The target is the flagellar protein FlgN from Clostridium.

Target sequence: MYLEQLNSIMLEEYSALDELFKSLCEQFNYITKKNVFALDAVREKIENCARSVAKCEVERRKLVNGKSMTALILESDNEVLKENFENIQNLIHKLNLQKDTNEVLIRQGLNYTTQMLNVLNPNRKPRTYNSYGRRK

Starting minibinder: MKSDKKNSILVILLAILMLMLRDWNDDDDDDDGKEKEERLQKVLESLAEEEDGDDWESIEEKAREIQE

Predicted structure:
Amino acid sequence: MYLEQLNSIMLEEYSALDELFKSLCEQFNYITKKNVFALDAVREKIENCARSVAKCEVERRKLVNGKSMTALILESDNEVLKENFENIQNLIHKLNLQKDTNEVLIRQGLNYTTQMLNVLNPNRKPRTYNSYGRRK
Amino acid sequence: MKSDKKNSILVILLAILMLMLRDWNDDDDDDDGKEKEERLQKVLESLAEEEDGDDWESIEEKAREIQE
């Protein structure tokens, strides 16, 4: 009984996450192609997809009531739940990578001006980090 | 509202969402906050509202409180 509700919520969350991921991929394409007309529409789409994920997270957190997902999946000994769990984890990882990529492009200010400056000054160097390290 | 401001709010929104989604993954040693978790849950509930009732400036303010 509880496992059927959990599985249904996980499938809904996967679908919402997948739509968010697709929207981020669209954003990436519009940024790189300088399609300024589509950028505002895709931003709104991403916001709506993020809201859908948040709705799923609220429902999931209510159902699991503070228990970890890893513990619940392990307790269930249920192969379908385990596969759905792993698929969600992989999708979240892809989401995070795409979000970080898009964030870099957004912070560079749509990059068109930067690209034109780079064409005029081909000596641009990538800056991956400075020597200042982070400590815990 | 300027386009740069809307993009900044989106970046913060996605950062908050990704923090909530870390619950699906391995624990992170940098996560220091049960207080941050409570504030994040509050923002998550605001994001989940059906009527789109909060403006993005309100969500940005809540997100900045979490980052303190």
């Amino acid at each position: 009984m509880y496992l059927e509700q959990l599985n249904s919520i996980m499938l809904e969350e996967y679908s919402a996450l997948d739509e968010l991921f697709k929207s981020l991929c669209e954003q990436f394409n519009y940024i790189t192609k300088k399609n300024v007309f589509a950028l505002d529409a895709v931003r709104e789409k991403i916001e709506n997809c993020a809201r859908s994920v948040a709705k799923c997270e609220v429902e999931r957190r209510k159902l699991v009531n503070g228990k970890s997902m890893t513990a619940l999946i392990l307790e269930s000994d249920n192969e379908v739940l385990k596969e759905n769990f792993e698929n969600i984890q992989n999708l979240i990882h892809k989401l995070n990578l795409q979000k970080d990529t898009n964030e870099v492009l957004i912070r560079q200010g749509l990059n068109y001006t930067t690209q034109m400056l780079n064409v005029l000054n081909p000596n641009r160097k990538p800056r991956t980090y400075n020597s200042y390290g982070r400590r815990k | 509202m300027k386009s740069d401001k809307k993009n900044s709010i989106l970046v913060i929104l996605l950062a908050i969402l990704m923090l909530m989604l870390r619950d699906w993954n391995d624990d992170d040693d940098d996560d220091d906050g049960k207080e941050k978790e409570e504030r994040l849950q509050k923002v998550l509930e605001s994001l989940a509202e059906e009527e789109d009732g909060d403006d993005w400036e309100s969500i940005e303010e809540k997100a900045r409180e979490i980052q303190e």

All structures and binding changes here are computed predictions, and none has been confirmed by measurement.

## Variant 1

Does binding survive M18N and A48E intact?

Prediction: No, it weakens, and the starting design remains the running best. Binder M18 in helix 1 rests against target N96 and K99, and binder A48 in helix 2 against target A54 and K55. The variant cannot be placed reliably, but polar replacements may spoil either fit.

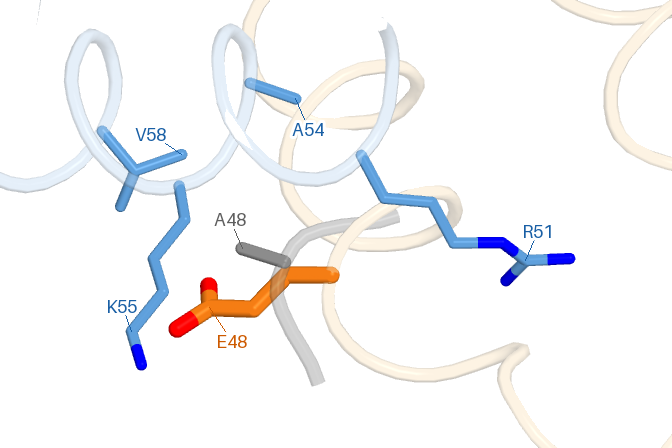
A48E near target A54 and K55, with the old side chain gray, the new one orange and target residues blue. Each close-up shows one of several predicted models, with close polar atoms joined by dashes; some don't hold up in repeat predictions, and the text doesn't count them.

## Variant 2

Should the combination K6I, L13I, L14I and E45A be avoided?

Prediction: Yes, modelled binding drops. Binder L13 and E45 contribute little contact, whereas K6 meets target R43 and L14 meets target I46 and K99. Isoleucine, branched near the backbone, may suit those sites poorly, though no dependable structure confirms this.

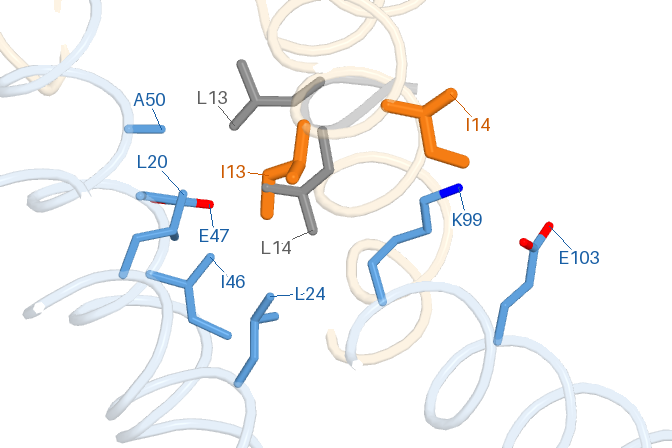
L14I and L13I near target L20, I46 and K99.

## Variant 3

Could V11N and E49D weaken the interaction?

Prediction: Unlikely; it should stay similar, and neither is kept. Binder V11 lies against target E103, which asparagine only grazes, and binder D49 just brushes target R51. Position 11 seems to tolerate a polar residue.

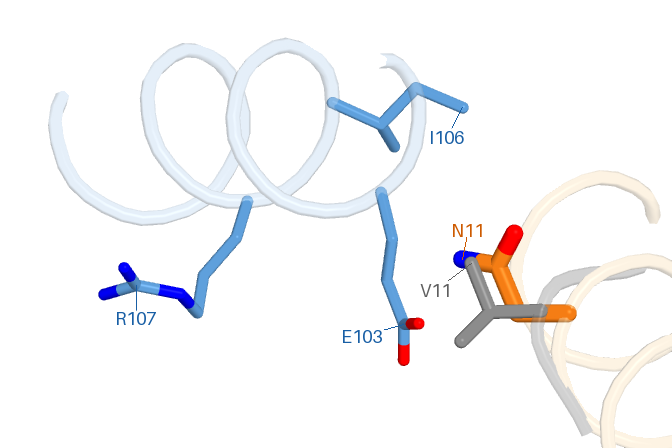
V11N beside target E103, I106 and R107.

## Variant 4

Does binding withstand L14M, D29K, L47F and D52N?

Prediction: Yes, it stays about level, so the running best stands. Binder M14 keeps target K99 and trades I46 for L20, suggesting that a flexible hydrophobic chain can replace leucine. Binder F47 adds target A50 and R51, but packing is lost elsewhere. The loop substitutions make no lasting contact.

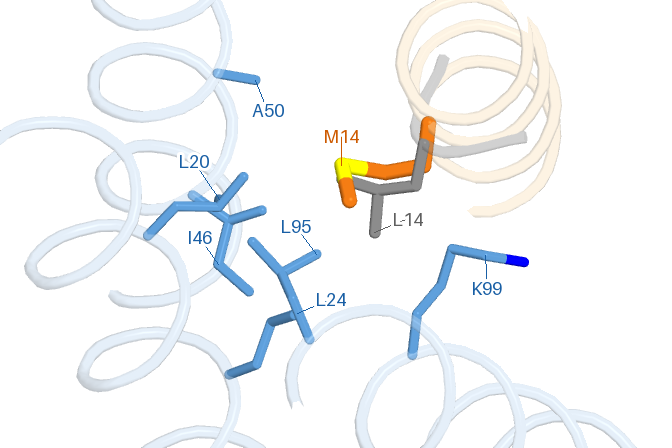
L14M among target L20, I46 and K99.

## Variant 5

Should L17R with L21Q be avoided?

Prediction: Yes, expected binding falls sharply. Binder L17 covers target A50 and V53, while binder L21 nestles among target L17, V53, E57 and I92. No reliable pose emerges, plausibly because burying charged or polar groups on this largely nonpolar surface is costly.

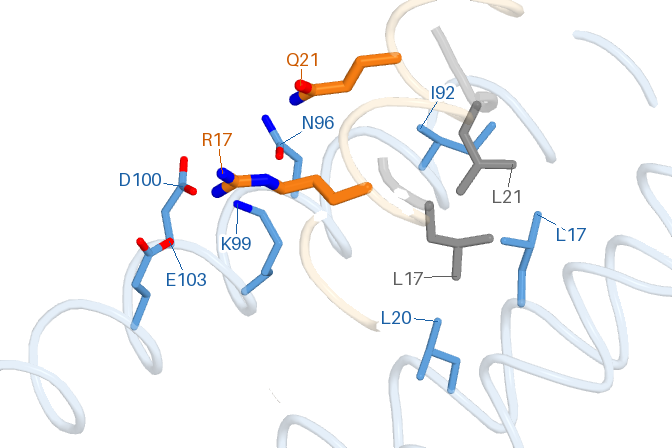
L17R and L21Q laid onto the earlier pose, with target L17, L20 and I92.

## Variant 6

Could K6R and Q41D loosen the hold on the target?

Prediction: Unlikely; it should change little, and neither is retained. Arginine at binder position 6 still puts a positive charge beside target R43. Binder D41 gains a salt bridge to target R61, perhaps too exposed to water to add much.

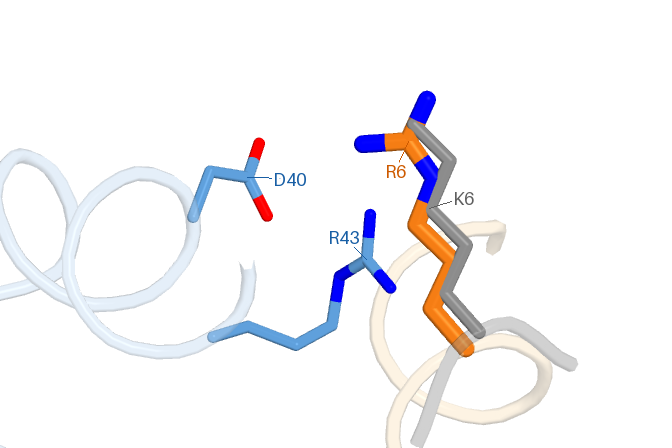
K6R beside target D40 and R43.

## Variant 7

Does binding survive N7L and E37L intact?

Prediction: Yes, and it improves, making this the running best. Binder N7 only skims target I106, whereas leucine packs against it, a hydrophobic match that may explain the gain. E37L gives up a salt bridge to target R61, and the contacts of helix 2 rearrange, so neither substitution can take sole credit.

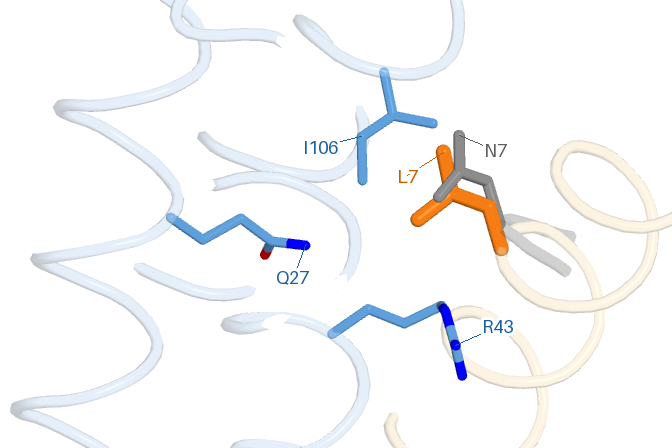
N7L near target Q27, R43 and I106.

## Variant 8

Is L44D with A48W best avoided?

Prediction: Yes, computed binding declines. Binder L44 now packs against target R51 and shares a backbone hydrogen bond with it. Aspartate loses both, which apparently outweighs the new packing of binder W48 on target A50, R51 and A54.

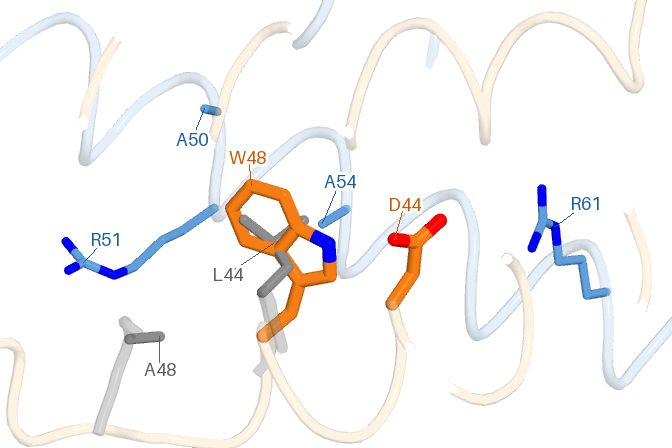
A48W and L44D near target R51, A54 and R61, with the old binder laid onto the new pose.

## Variant 9

Could I16L and L47T weaken the interaction?

Prediction: Unlikely; they should strengthen it, and both join the running best. Binder L47 hardly reaches target E47, while threonine, with its hydroxyl, hydrogen-bonds to target E47 and R51. This is the likelier cause, since binder position 16 has no steady contact before or after.

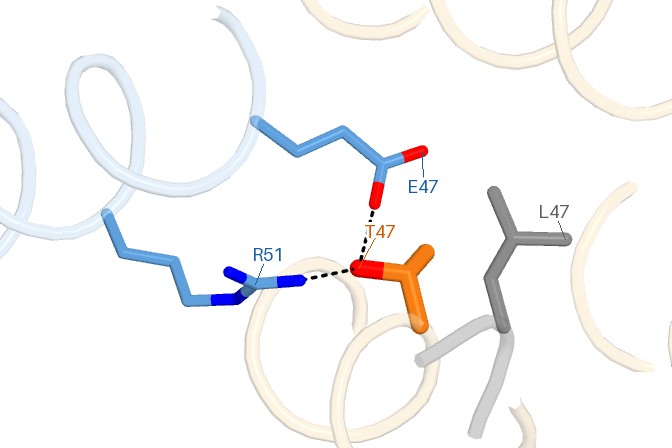
L47T with target E47 and R51.

## Variant 10

Does binding hold up under L14W, M18Y, A48Y and W56K?

Prediction: No, it weakens greatly. Binder position 14 loses target I46, position 18 loses target L95, N96 and K99, and the binder shifts. The aromatic rings may be too bulky for helix 1 to sit as before. Binder positions 48 and 56 lose only faint contacts.

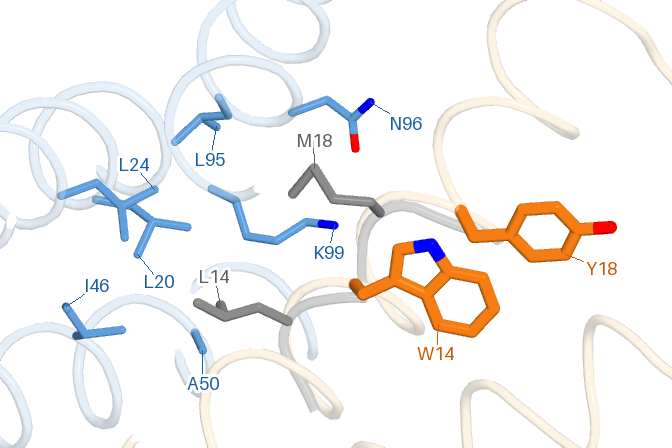
L14W and M18Y near target I46, L95, N96 and K99.

## Variant 11

Should K5S with W56F be avoided?

Prediction: Yes, modelled binding drops steeply. The pose moves, taking binder K6 from target R43 to I106. Yet binder K5 has no stable contact beforehand and W56 only grazes target E47, so their contacts do not explain so large a loss.

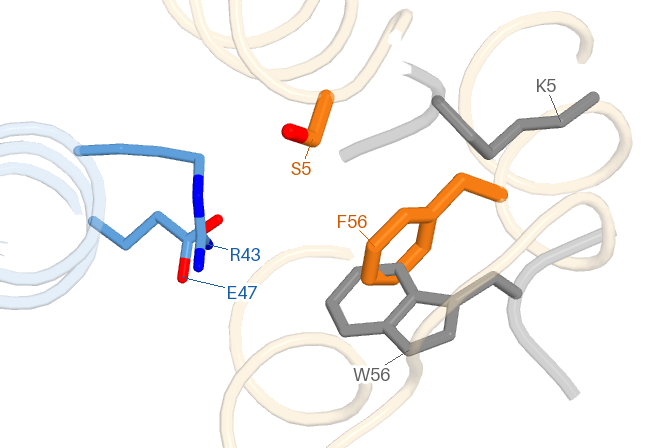
K5S and W56F with target R43 and E47.

## Variant 12

Could L10K, L14V, D23K and L37V weaken the interaction?

Prediction: Yes, likely by a wide margin, and no trustworthy pose remains. L10K puts a positive charge where leucine meets target R43 and I46, and D23K reverses the charge paired with target R60. The shorter valines may also lose packing, at position 14 with target I46 and at 37 around target V58.

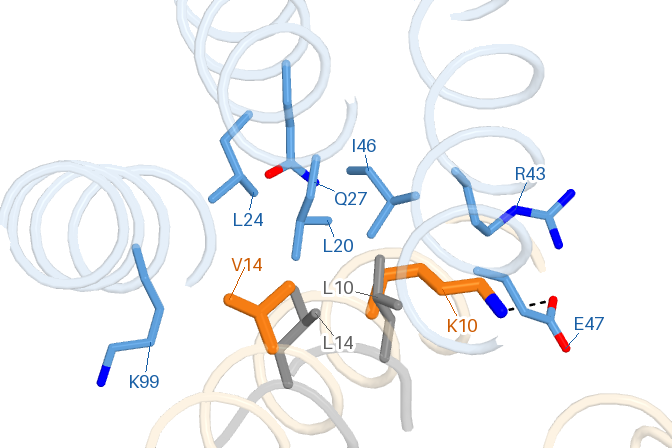
L10K and L14V near target R43, I46 and K99.

## Variant 13

Does binding come through M18L and L44Q intact?

Prediction: No, it weakens. Binder L18 still meets target L95, N96 and K99. Binder Q44 keeps target R51 but loses A50, and hydrogen bonds to target S68 and E47 disappear elsewhere. These losses may add up, though either substitution could be responsible.

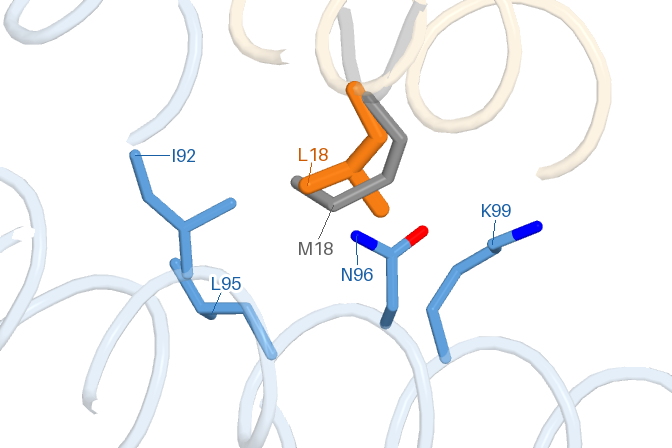
M18L among target I92, L95, N96 and K99.

## Variant 14

Is D26H with W56R a pair to avoid?

Prediction: Yes, expected binding falls. Binder D26, in a loop, hydrogen-bonds to target S68 and T70, while histidine holds neither, possibly loosening the loop. W56R removes a light touch on target E47 and may contribute too.

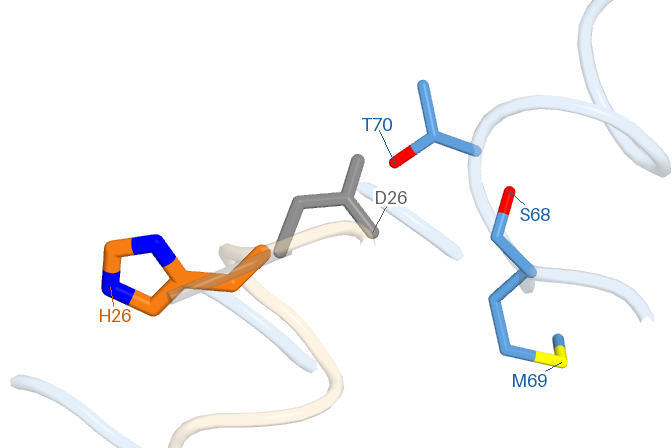
D26H beside target S68, M69 and T70.

## Variant 15

Could D4N, M20Q, D23E and D30F weaken the interaction?

Prediction: Unlikely; they should strengthen it, and this becomes the running best. Binder D23 forms a salt bridge with target R60, while the longer glutamate bridges both R60 and R61. Binder Q20 adds a hydrogen bond to target R61. These gains probably matter most, since binder N4 still rests on target L110 and binder F30 makes no steady contact.

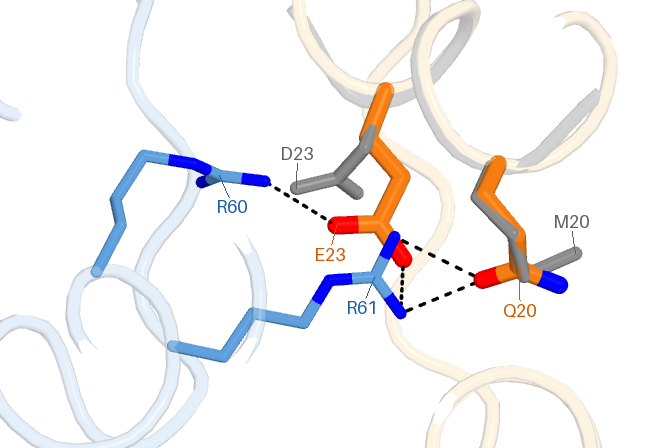
D23E and M20Q with target R60 and R61.

## Variant 16

Does binding survive K6A, L14D, E51D and E60W?

Prediction: No, it weakens severely and the pose shifts. Binder D14 gains a salt bridge to target K99 but loses I46 and sits near the like-charged target D100, probably a poor exchange for hydrophobic packing. K6A and E51D give up packing and a salt bridge with target R43, while binder position 60 stays outside the interface.

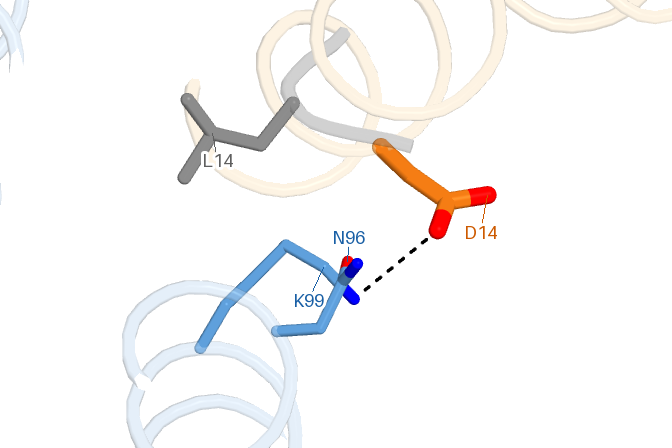
L14D near target N96 and K99, with the old binder laid onto the new pose.

## Variant 17

Should the set L7D, W24R, Q41A and E51L be avoided?

Prediction: Yes, computed binding plunges, leaving no credible pose. Binder W24 fills a pocket lined by target M10, M69, F85, I88 and I92, where arginine would likely bury a charge near target R60. L7D also threatens packing on target I106, and E51L removes the charge paired with target R43. Binder Q41 has little contact to lose.

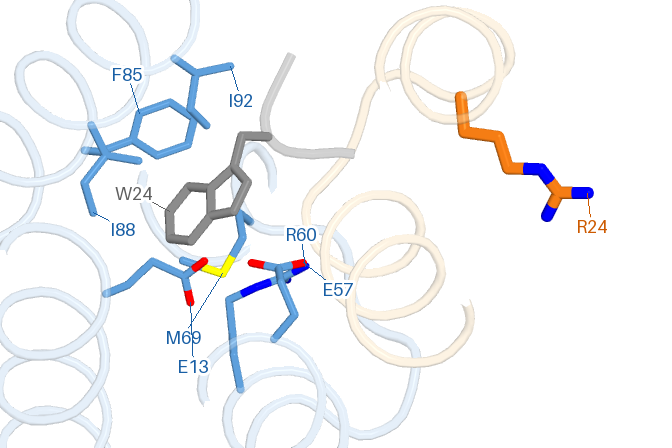
W24R laid onto the earlier pose, among target R60, M69, F85, I88 and I92.

## What FlgN wants from a binder

The best design overall is variant 15, predicted to bind far better than the start. It carries D4N, N7L, I16L, M20Q, D23E, D30F, E37L and L47T.

Final sequence: MKSNKKLSILVILLALLMLQLREWNDDDDFDDGKEKLERLQKVLESTAEEEDGDDWESIEEKAREIQE

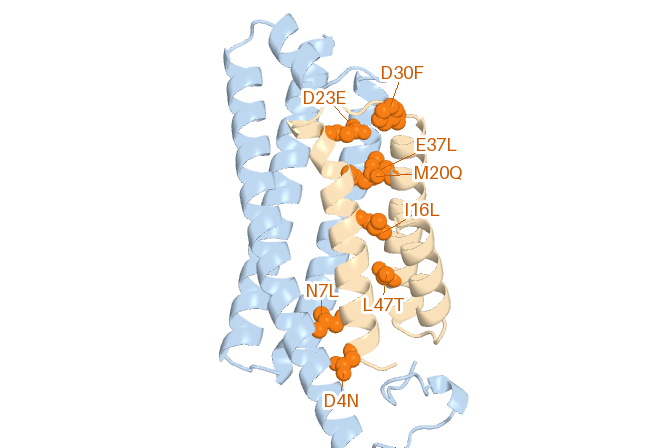
The final complex, with the target pale blue, the binder pale orange and side chains that differ from the start as orange spheres.

The predictions favor a hydrophobic stripe along binder helix 1: L7, L10, L14, L17, M18 and L21, ending with W24 in its largely nonpolar pocket. Methionine appears acceptable at 14. On helix 2, leucines at 37 and 44 add packing around target V58 and A50, respectively.

Around this core, they favor polar partners: binder Q20 for target R61, binder E23 for target R60 and R61, binder T47 for target R51, and loop aspartates near target S68 and T70.

They disfavor charged, polar or bulkier replacements within the stripe, polar residues at 44 and a positive charge at 23. Every variant replacing binder W56 also fares worse, despite its slight contact. Because substitutions always come in groups here, each preference for a single position remains an inference.